The binder covers a long, largely hydrophobic surface of prefoldin subunit 3, running from a group of helices to the edges of neighbouring β-strands. It is a 66-residue minibinder that lays two helices on the first region and an extended tail across the second.

Target sequence: MTEAESPISYKGNDSALDPVAYSYLKLDRPGQSQETLDVFQRMQKKGVPTAETIADVDGYLKESKLTIEEAQKKVEEDFRKYKIVEANLTSQREKLRETEPDFLRGRELLTKLQEALGNPDYEWPMEVRYPLADQVFSTAYLDKTDTIYILLGCQTMAEVTVDEADKIFSKNLVDINKLKNDLTEEINFVKDQITTSEVNMAHLFNYNVNLKKTAAGIGDKK

Starting binder, the first parent sequence: MSRRRDDDDDLDDEEFLERFLAEDDDLNDFFNHRAQQSDIYVKNVYPPDDPPPPDLFLNLSQLEIP

The two are predicted to dock like this:
Amino acid sequence: MTEAESPISYKGNDSALDPVAYSYLKLDRPGQSQETLDVFQRMQKKGVPTAETIADVDGYLKESKLTIEEAQKKVEEDFRKYKIVEANLTSQREKLRETEPDFLRGRELLTKLQEALGNPDYEWPMEVRYPLADQVFSTAYLDKTDTIYILLGCQTMAEVTVDEADKIFSKNLVDINKLKNDLTEEINFVKDQITTSEVNMAHLFNYNVNLKKTAAGIGDKK
Amino acid sequence: MSRRRDDDDDLDDEEFLERFLAEDDDLNDFFNHRAQQSDIYVKNVYPPDDPPPPDLFLNLSQLEIP
Repeated sequence: MTEAESPISYKGNDSALDPVAYSYLKLDRPGQSQETLDVFQRMQKKGVPTAETIADVDGYLKESKLTIEEAQKKVEEDFRKYKIVEANLTSQREKLRETEPDFLRGRELLTKLQEALGNPDYEWPMEVRYPLADQVFSTAYLDKTDTIYILLGCQTMAEVTVDEADKIFSKNLVDINKLKNDLTEEINFVKDQITTSEVNMAHLFNYNVNLKKTAAGIGDKK
Repeated sequence: MSRRRDDDDDLDDEEFLERFLAEDDDLNDFFNHRAQQSDIYVKNVYPPDDPPPPDLFLNLSQLEIP
């Protein structure tokens, strides 16, 4: 009953809040939450179809006005869409995971610059290792500086202070983690649609097998 | 009648994916505009015996700091 009484679960979106769609969400996902409803709305906005559990195939076919063959085709087409979405979302999350270390390493470098700039006893220039090839390095020196350059796109660099760069990197790391969490929620949603579709395909297959057995035992009466 | 699959929301699989990707504004903004900000460039990085020209920008993210 707490699930049925949550006023925040109802956001005034007509398609997201119709009684039938809301009822199916509760049946498909025990312990529904606001985050589950948010993911549903985001995926609907992106054009991802929703899989509903088909418990009563006869009722489903009557309500949808589909033949068994049309229903099988529709569920299989939606299943294919879910697989495409899952693969793409997984690839995008992996790209974020590959990008995150670059920002982490950059912030570590900015911290080392901040420590050197803040230490009056630090002797400049700073010694760094310059890569010549894989695992081959030469010594290089960085003159004292409180600014660095970042690439803004369109071949444009901005000169920023080390402190400003630290804030930029920290914000990008926060945003990377938010994007990764959103992708994880969406991937989990799509995996649930895939599982539901697999069950539905099995139900429809069994129904069609039984329909063919009845037709064969009775001839062409139907 | 077009070659598009009418019973598949009027889009084939490639068109569906393109529309799906286009709707993710935050992710697209990050990869198109912000992901390259992870490279830190500096001037005046030089070897001991042959300093580079003053306008040479080096990607500090590729350097090793001991």

All structures and binding outcomes here come from prediction; none has been measured.

## Mutant 1

The binder carrying F31L/I40L is predicted to match the parent sequence in binding. Leu31 trades target Lys95 for Gln92 while keeping Leu96. Leu40 fills the same pocket, formed by target Gly106, Leu110, Ile148 and Phe169, and adds Ile150. Both sites apparently tolerate leucine, but neither mutation is retained.

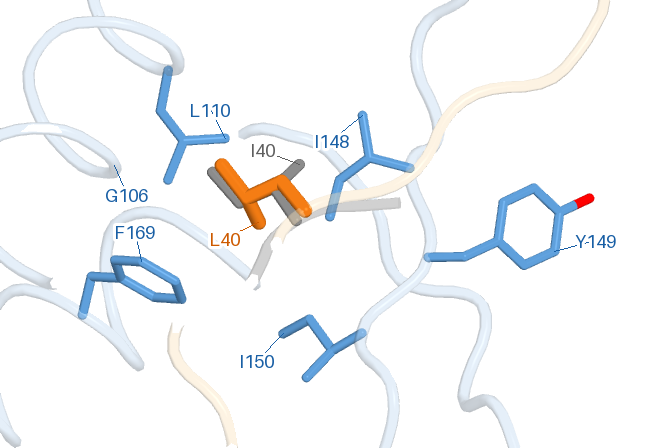
I40L near target Leu110, Ile148 and Phe169, with the old side chain gray, the new one orange and target residues blue. Each close-up shows one of several predicted models, with close polar atoms joined by dashes; the text counts only contacts that most of the models share.

## Mutant 2

With D24Y/L27T, modelled binding holds steady. Tyr24 leaves the interface, and the shorter Thr27 loses target Leu96 and Leu183. Binder Asp25 takes over the salt bridge to target Lys46, which may compensate. The parent stands.

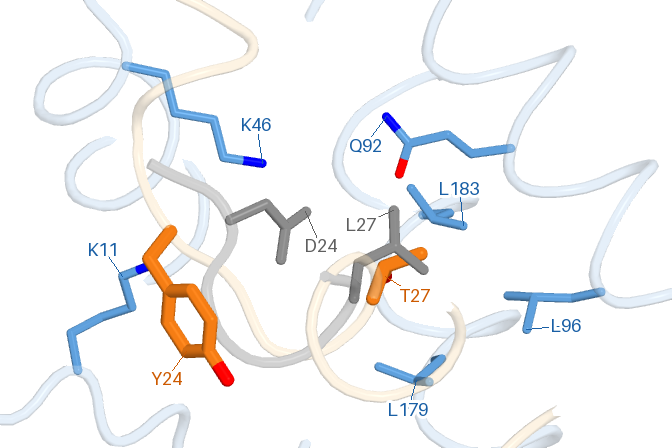
D24Y/L27T near target Lys46, Gln92 and Leu183.

## Mutant 3

The D8R/F20L/L27M/I40Y mutant is predicted to bind less well. Leu20 loses target Val48 and Leu89, while Tyr40 brings a bulky, polar-tipped ring to the pocket and loses target Leu110. Either could be responsible, since Met27 still lies against target leucines and position 8 makes no lasting contact.

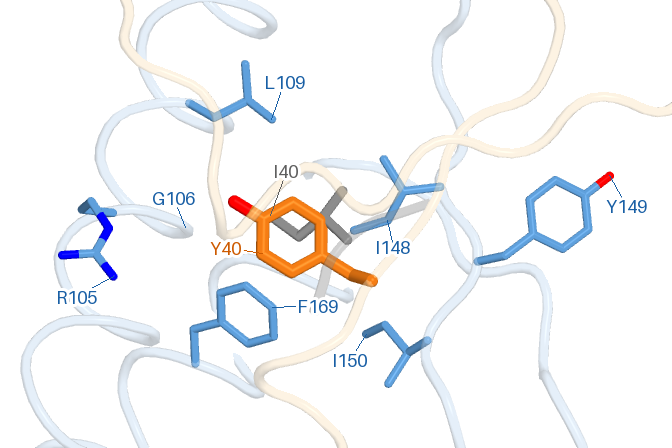
I40Y near target Gly106, Leu109 and Phe169.

## Mutant 4

L17M/N44L would probably leave binding untouched. Met17 keeps target Ile84 and Asn88. Leu44 exchanges a backbone hydrogen bond with target Asp143 for contact with Val128 and Ala140, and the bond to target Tyr141 passes from binder Tyr46 to Val45. The loop seems to rearrange without benefit, and the parent stands.

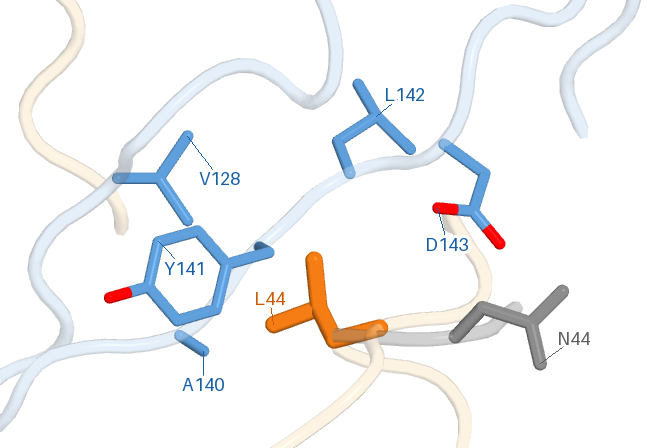
N44L near target Val128, Ala140 and Asp143.

## Mutant 5

F20Y/Y41G/I65W compromises predicted affinity. Gly41 keeps its backbone bond to target Tyr149, but has no side chain to cover that ring or Met157. Tyr20 retains its neighbours while bringing a hydroxyl to a mostly nonpolar site. These possible costs may outweigh the added reach of Trp65 to target Met126 and Val128.

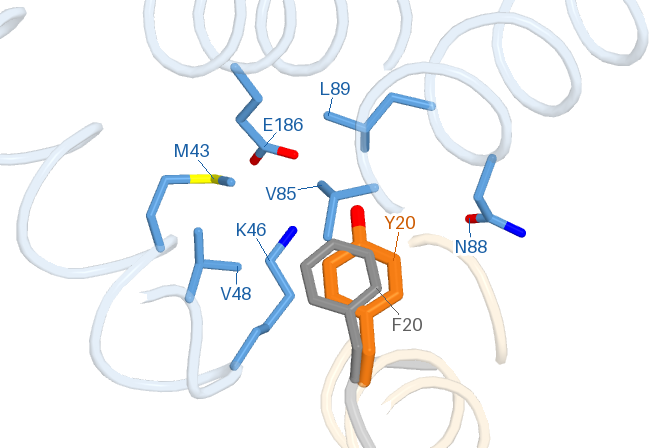
F20Y near target Lys46, Val48, Val85 and Leu89.

## Mutant 6

For A35L/S38E/Y41T/K43Y, predicted affinity declines sharply from the parent sequence. Thr41 hydrogen-bonds to target Tyr149 but gives up the aromatic packing there and on Met157. Glu38 loses contact with target Asp102, perhaps through charge repulsion. Leu35 settles against target Phe103 as binder Phe30 loses it, and Tyr43 stays on target Tyr149. No single cause is isolated.

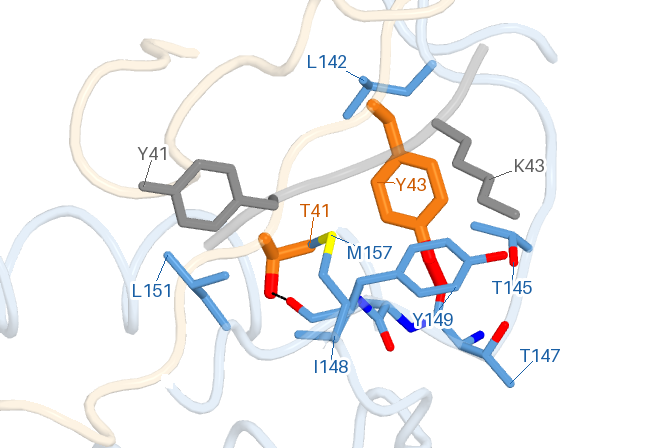
Y41T/K43Y near target Tyr149, Leu151 and Met157.

## Mutant 7

The binder carrying Y46R/S61Q outperforms the parent sequence in predicted binding. Arg46 preserves the backbone bond to target Tyr141 and turns a hydrogen bond with Asp143 into a salt bridge. Gln61 exchanges a backbone bond to target Arg105 for contact with Leu109. Either may help, and both enter the new parent.

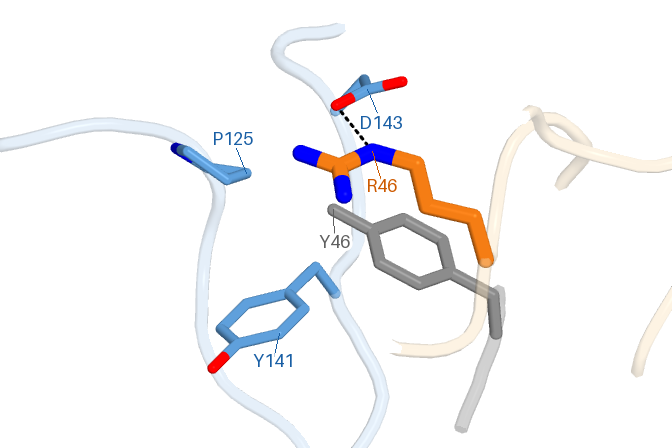
Y46R near target Tyr141 and Asp143.

## Mutant 8

With L27R/D39K/P47F/P51I, modelled binding rises. Arg27 forms a salt bridge with target Glu186 and lies along Leu179 and Leu183, despite the nearby positive Lys46. Lys39, replacing a loosely engaged aspartate, pairs with target Asp102 and bonds to the Leu151 backbone. Phe47 covers target Tyr130 and Ala140, while Ile51 makes no persistent contact. Charge complementarity and added packing plausibly share the gain, and all four mutations are carried forward.

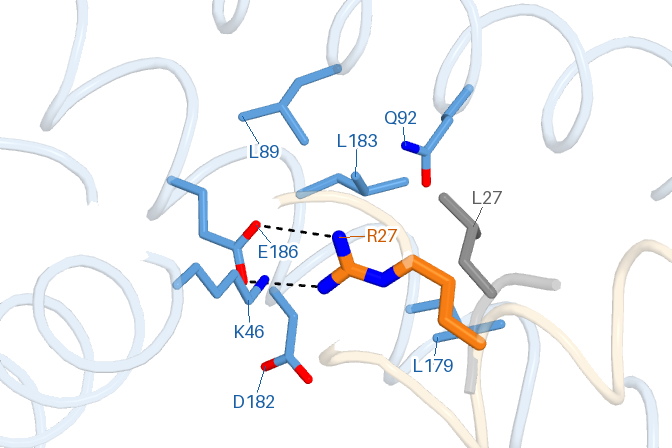
L27R near target Leu179, Leu183 and Glu186.

## Mutant 9

The I40L/F47Y mutant is predicted to bind about as well as its parent. Leu40 again adds target Ile150, and Tyr47 keeps target Tyr130 and Ala140, suggesting room for a hydroxyl. Neither is adopted here.

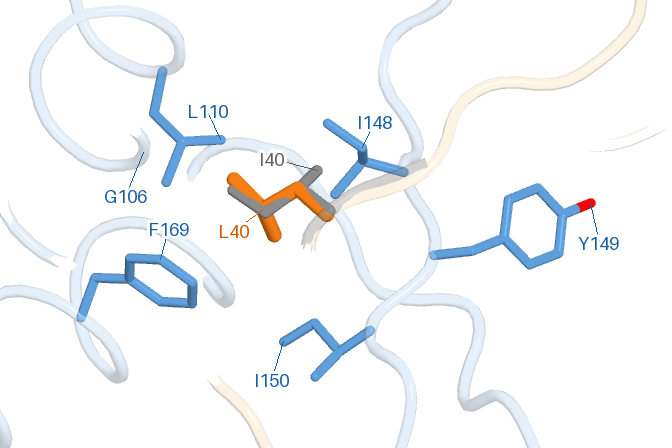
I40L near target Ile148, Ile150 and Phe169.

## Mutant 10

L21R/R34S/R46L/L60K would probably compromise binding. Ser34 loses the salt bridge to target Asp175 and the hydrogen bond to Asn172. Leu46 gives up target Asp143, and Lys60 leaves the hydrophobic target Leu109. Arg21 gains contact with target Asn88, apparently too little to offset these combined losses.

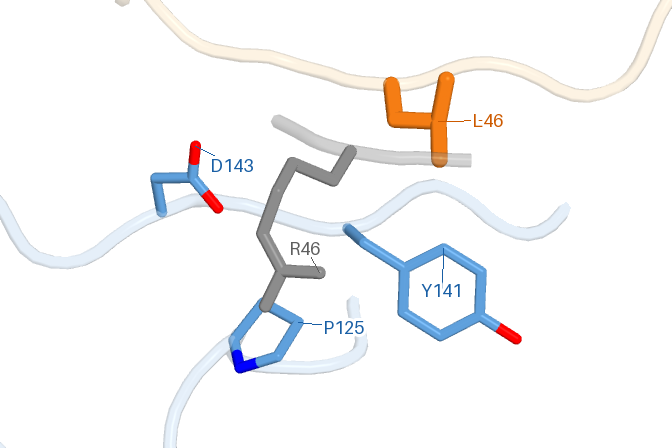
R46L near target Tyr141 and Asp143.

## Mutant 11

R5W/F16R/F20L/I40M lowers predicted affinity. Arg16 abandons the patch around target Val48, Lys81 and Val85, and Leu20 retains only target Lys46. Met40 preserves the pocket contacts and position 5 stays outside the interface, so losing the two phenylalanines is the likeliest cause.

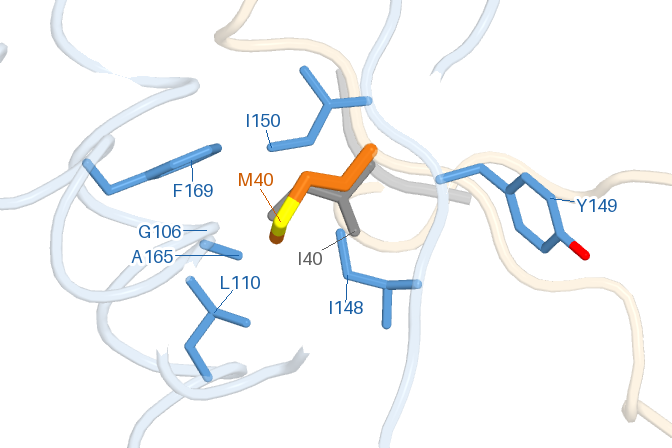
I40M near target Leu110, Ile148 and Phe169.

## Mutant 12

For K43R/F57M/E64P, predicted affinity falls below that of the parent sequence. Arg43 and Met57 keep their partners, but Pro64 loses both a backbone bond and a salt bridge to target Arg129. Binder Lys39 also loses its bonds to target Asp102 and Leu151, so the cost may be distributed.

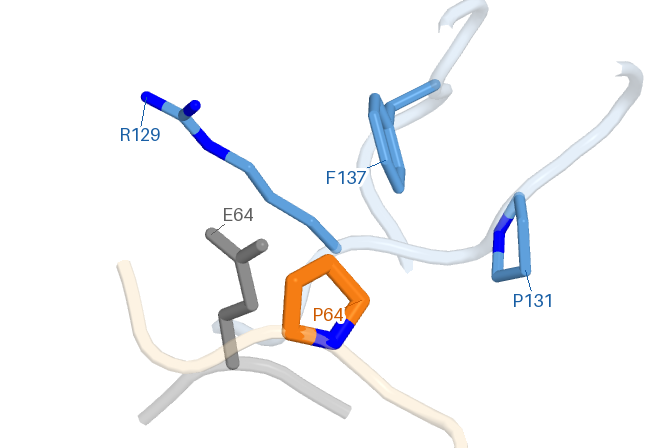
E64P near target Arg129 and Phe137.

## Mutant 13

The binder carrying A35N/I40L/R46V is predicted to outperform the parent sequence, and replaces it. Asn35 hydrogen-bonds to target Thr99, which alanine only grazed, and Leu40 adds target Ile150. Val46 keeps the backbone bond to target Tyr141, and the lost Asp143 salt bridge appears dispensable. Because I40L accompanied no gain earlier, Asn35 is a plausible, though unisolated, contributor.

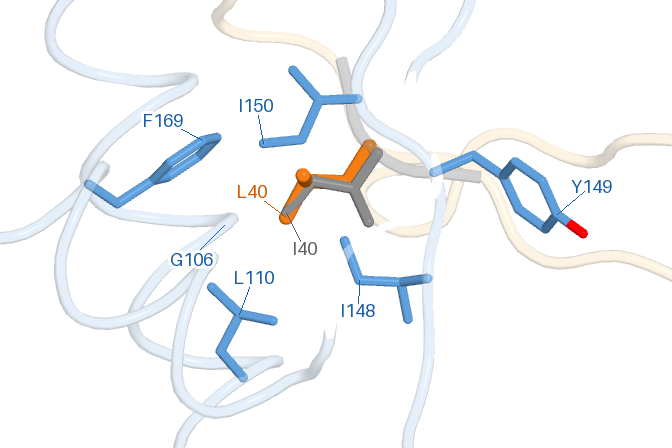
I40L near target Gly106, Leu110 and Ile150.

## Mutant 14

With S38A/E64P, modelled binding drops. Ala38 cannot make serine's hydrogen bond to target Asp102. Pro64 keeps the backbone bond to target Arg129 this time, so its loss cannot explain both E64P mutants. Proline's rigidity may suit the tail poorly, although the contacts do not establish this.

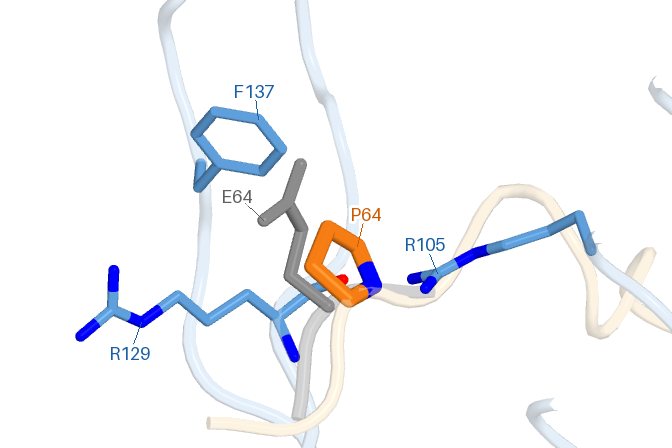
E64P near target Arg105, Arg129 and Phe137.

## Mutant 15

The L40Q/Y41F mutant is predicted to bind more weakly. Gln40 hydrogen-bonds to the backbone of target Gly106 but loses Ile150, and burying its amide among nonpolar residues is probably costly. Phe41 keeps target Met157 but loses Leu151, which may also matter.

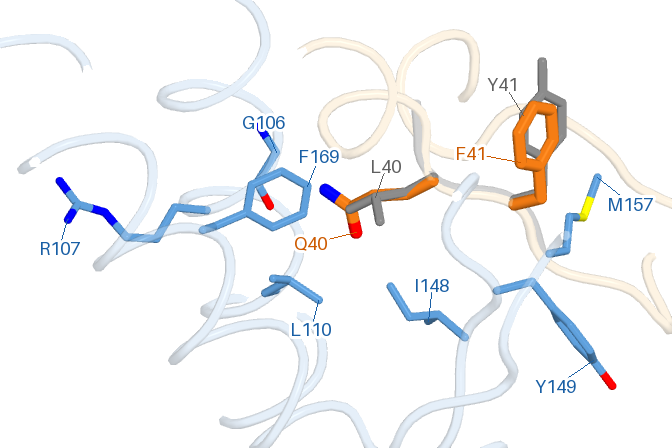
L40Q/Y41F near target Gly106, Tyr149 and Met157.

## Mutant 16

Y41W/F47Y/I65P would probably impair binding severely. The binder shifts on the target, and Pro65 loses target Leu109, Lys112 and Met126. Trp41 trades target Leu151 for packing on Tyr149, while Tyr47 loses target Ser138. Since F47Y was tolerated earlier, the detached tail end and the larger ring at position 41 are the likelier causes.

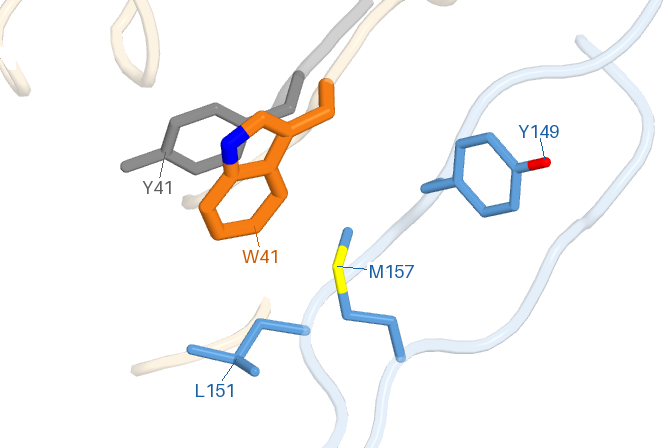
Y41W near target Tyr149, Leu151 and Met157.

## Mutant 17

F31L/V46Y/Q62G spares predicted affinity. Leu31 loses target Lys95 but keeps Gln92 and Leu96. Tyr46 adds contact with target Asp143, and Gly62 loosens from target Pro131. These side chains appear replaceable, and the parent stands.

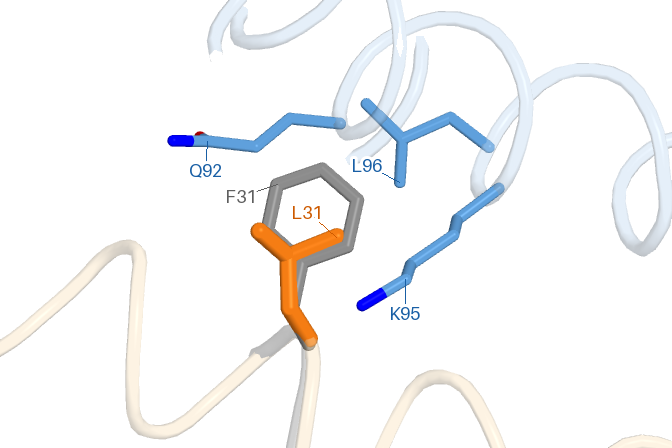
F31L near target Gln92, Lys95 and Leu96.

## The resulting design

The best design is mutant 13, which differs from the start by L27R/A35N/D39K/I40L/Y46V/P47F/P51I/S61Q. It is predicted to bind far better, with a confidently modelled interface.

Final binder: MSRRRDDDDDLDDEEFLERFLAEDDDRNDFFNHRNQQSKLYVKNVVFPDDIPPPDLFLNLQQLEIP

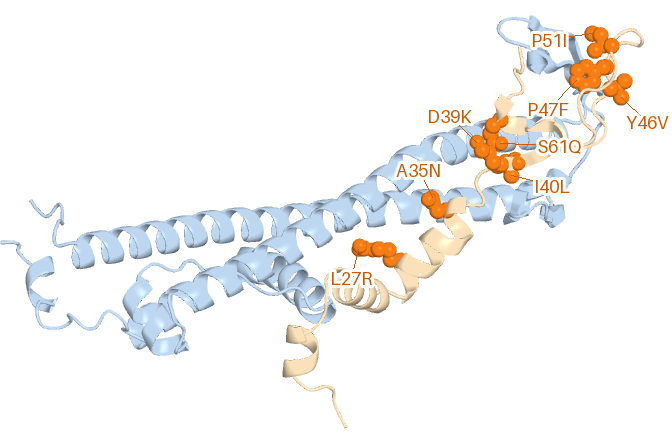
The final complex, with the target pale blue, the binder pale orange and side chains that differ from the start as orange spheres.

Because mutations were made in groups, individual preferences remain inferences. On the target's helices, the predictions favor phenylalanines at binder positions 16 and 20, over target Val48 and Val85, and hydrophobic residues at 30 and 31 against target Leu96. Around this core they favor complementary polar groups: binder Arg27, Arg34 and Lys39 facing target Glu186, Asp175 and Asp102, with binder Asn35 and Ser38 bonding to target Thr99 and Asp102.

Along the strands, they favor leucine or isoleucine at binder position 40, tyrosine at 41, an aromatic ring at 47 and a hydrophobic anchor such as isoleucine at 65. Backbone bonds from binder positions 39, 41, 46 and 64 secure the tail, and position 46 accepts varied side chains. The changes to avoid, each seen only in mutants predicted to bind worse, are replacement of binder Phe16, Phe20 or Tyr41, tyrosine or glutamine at 40, and proline at 64 or 65.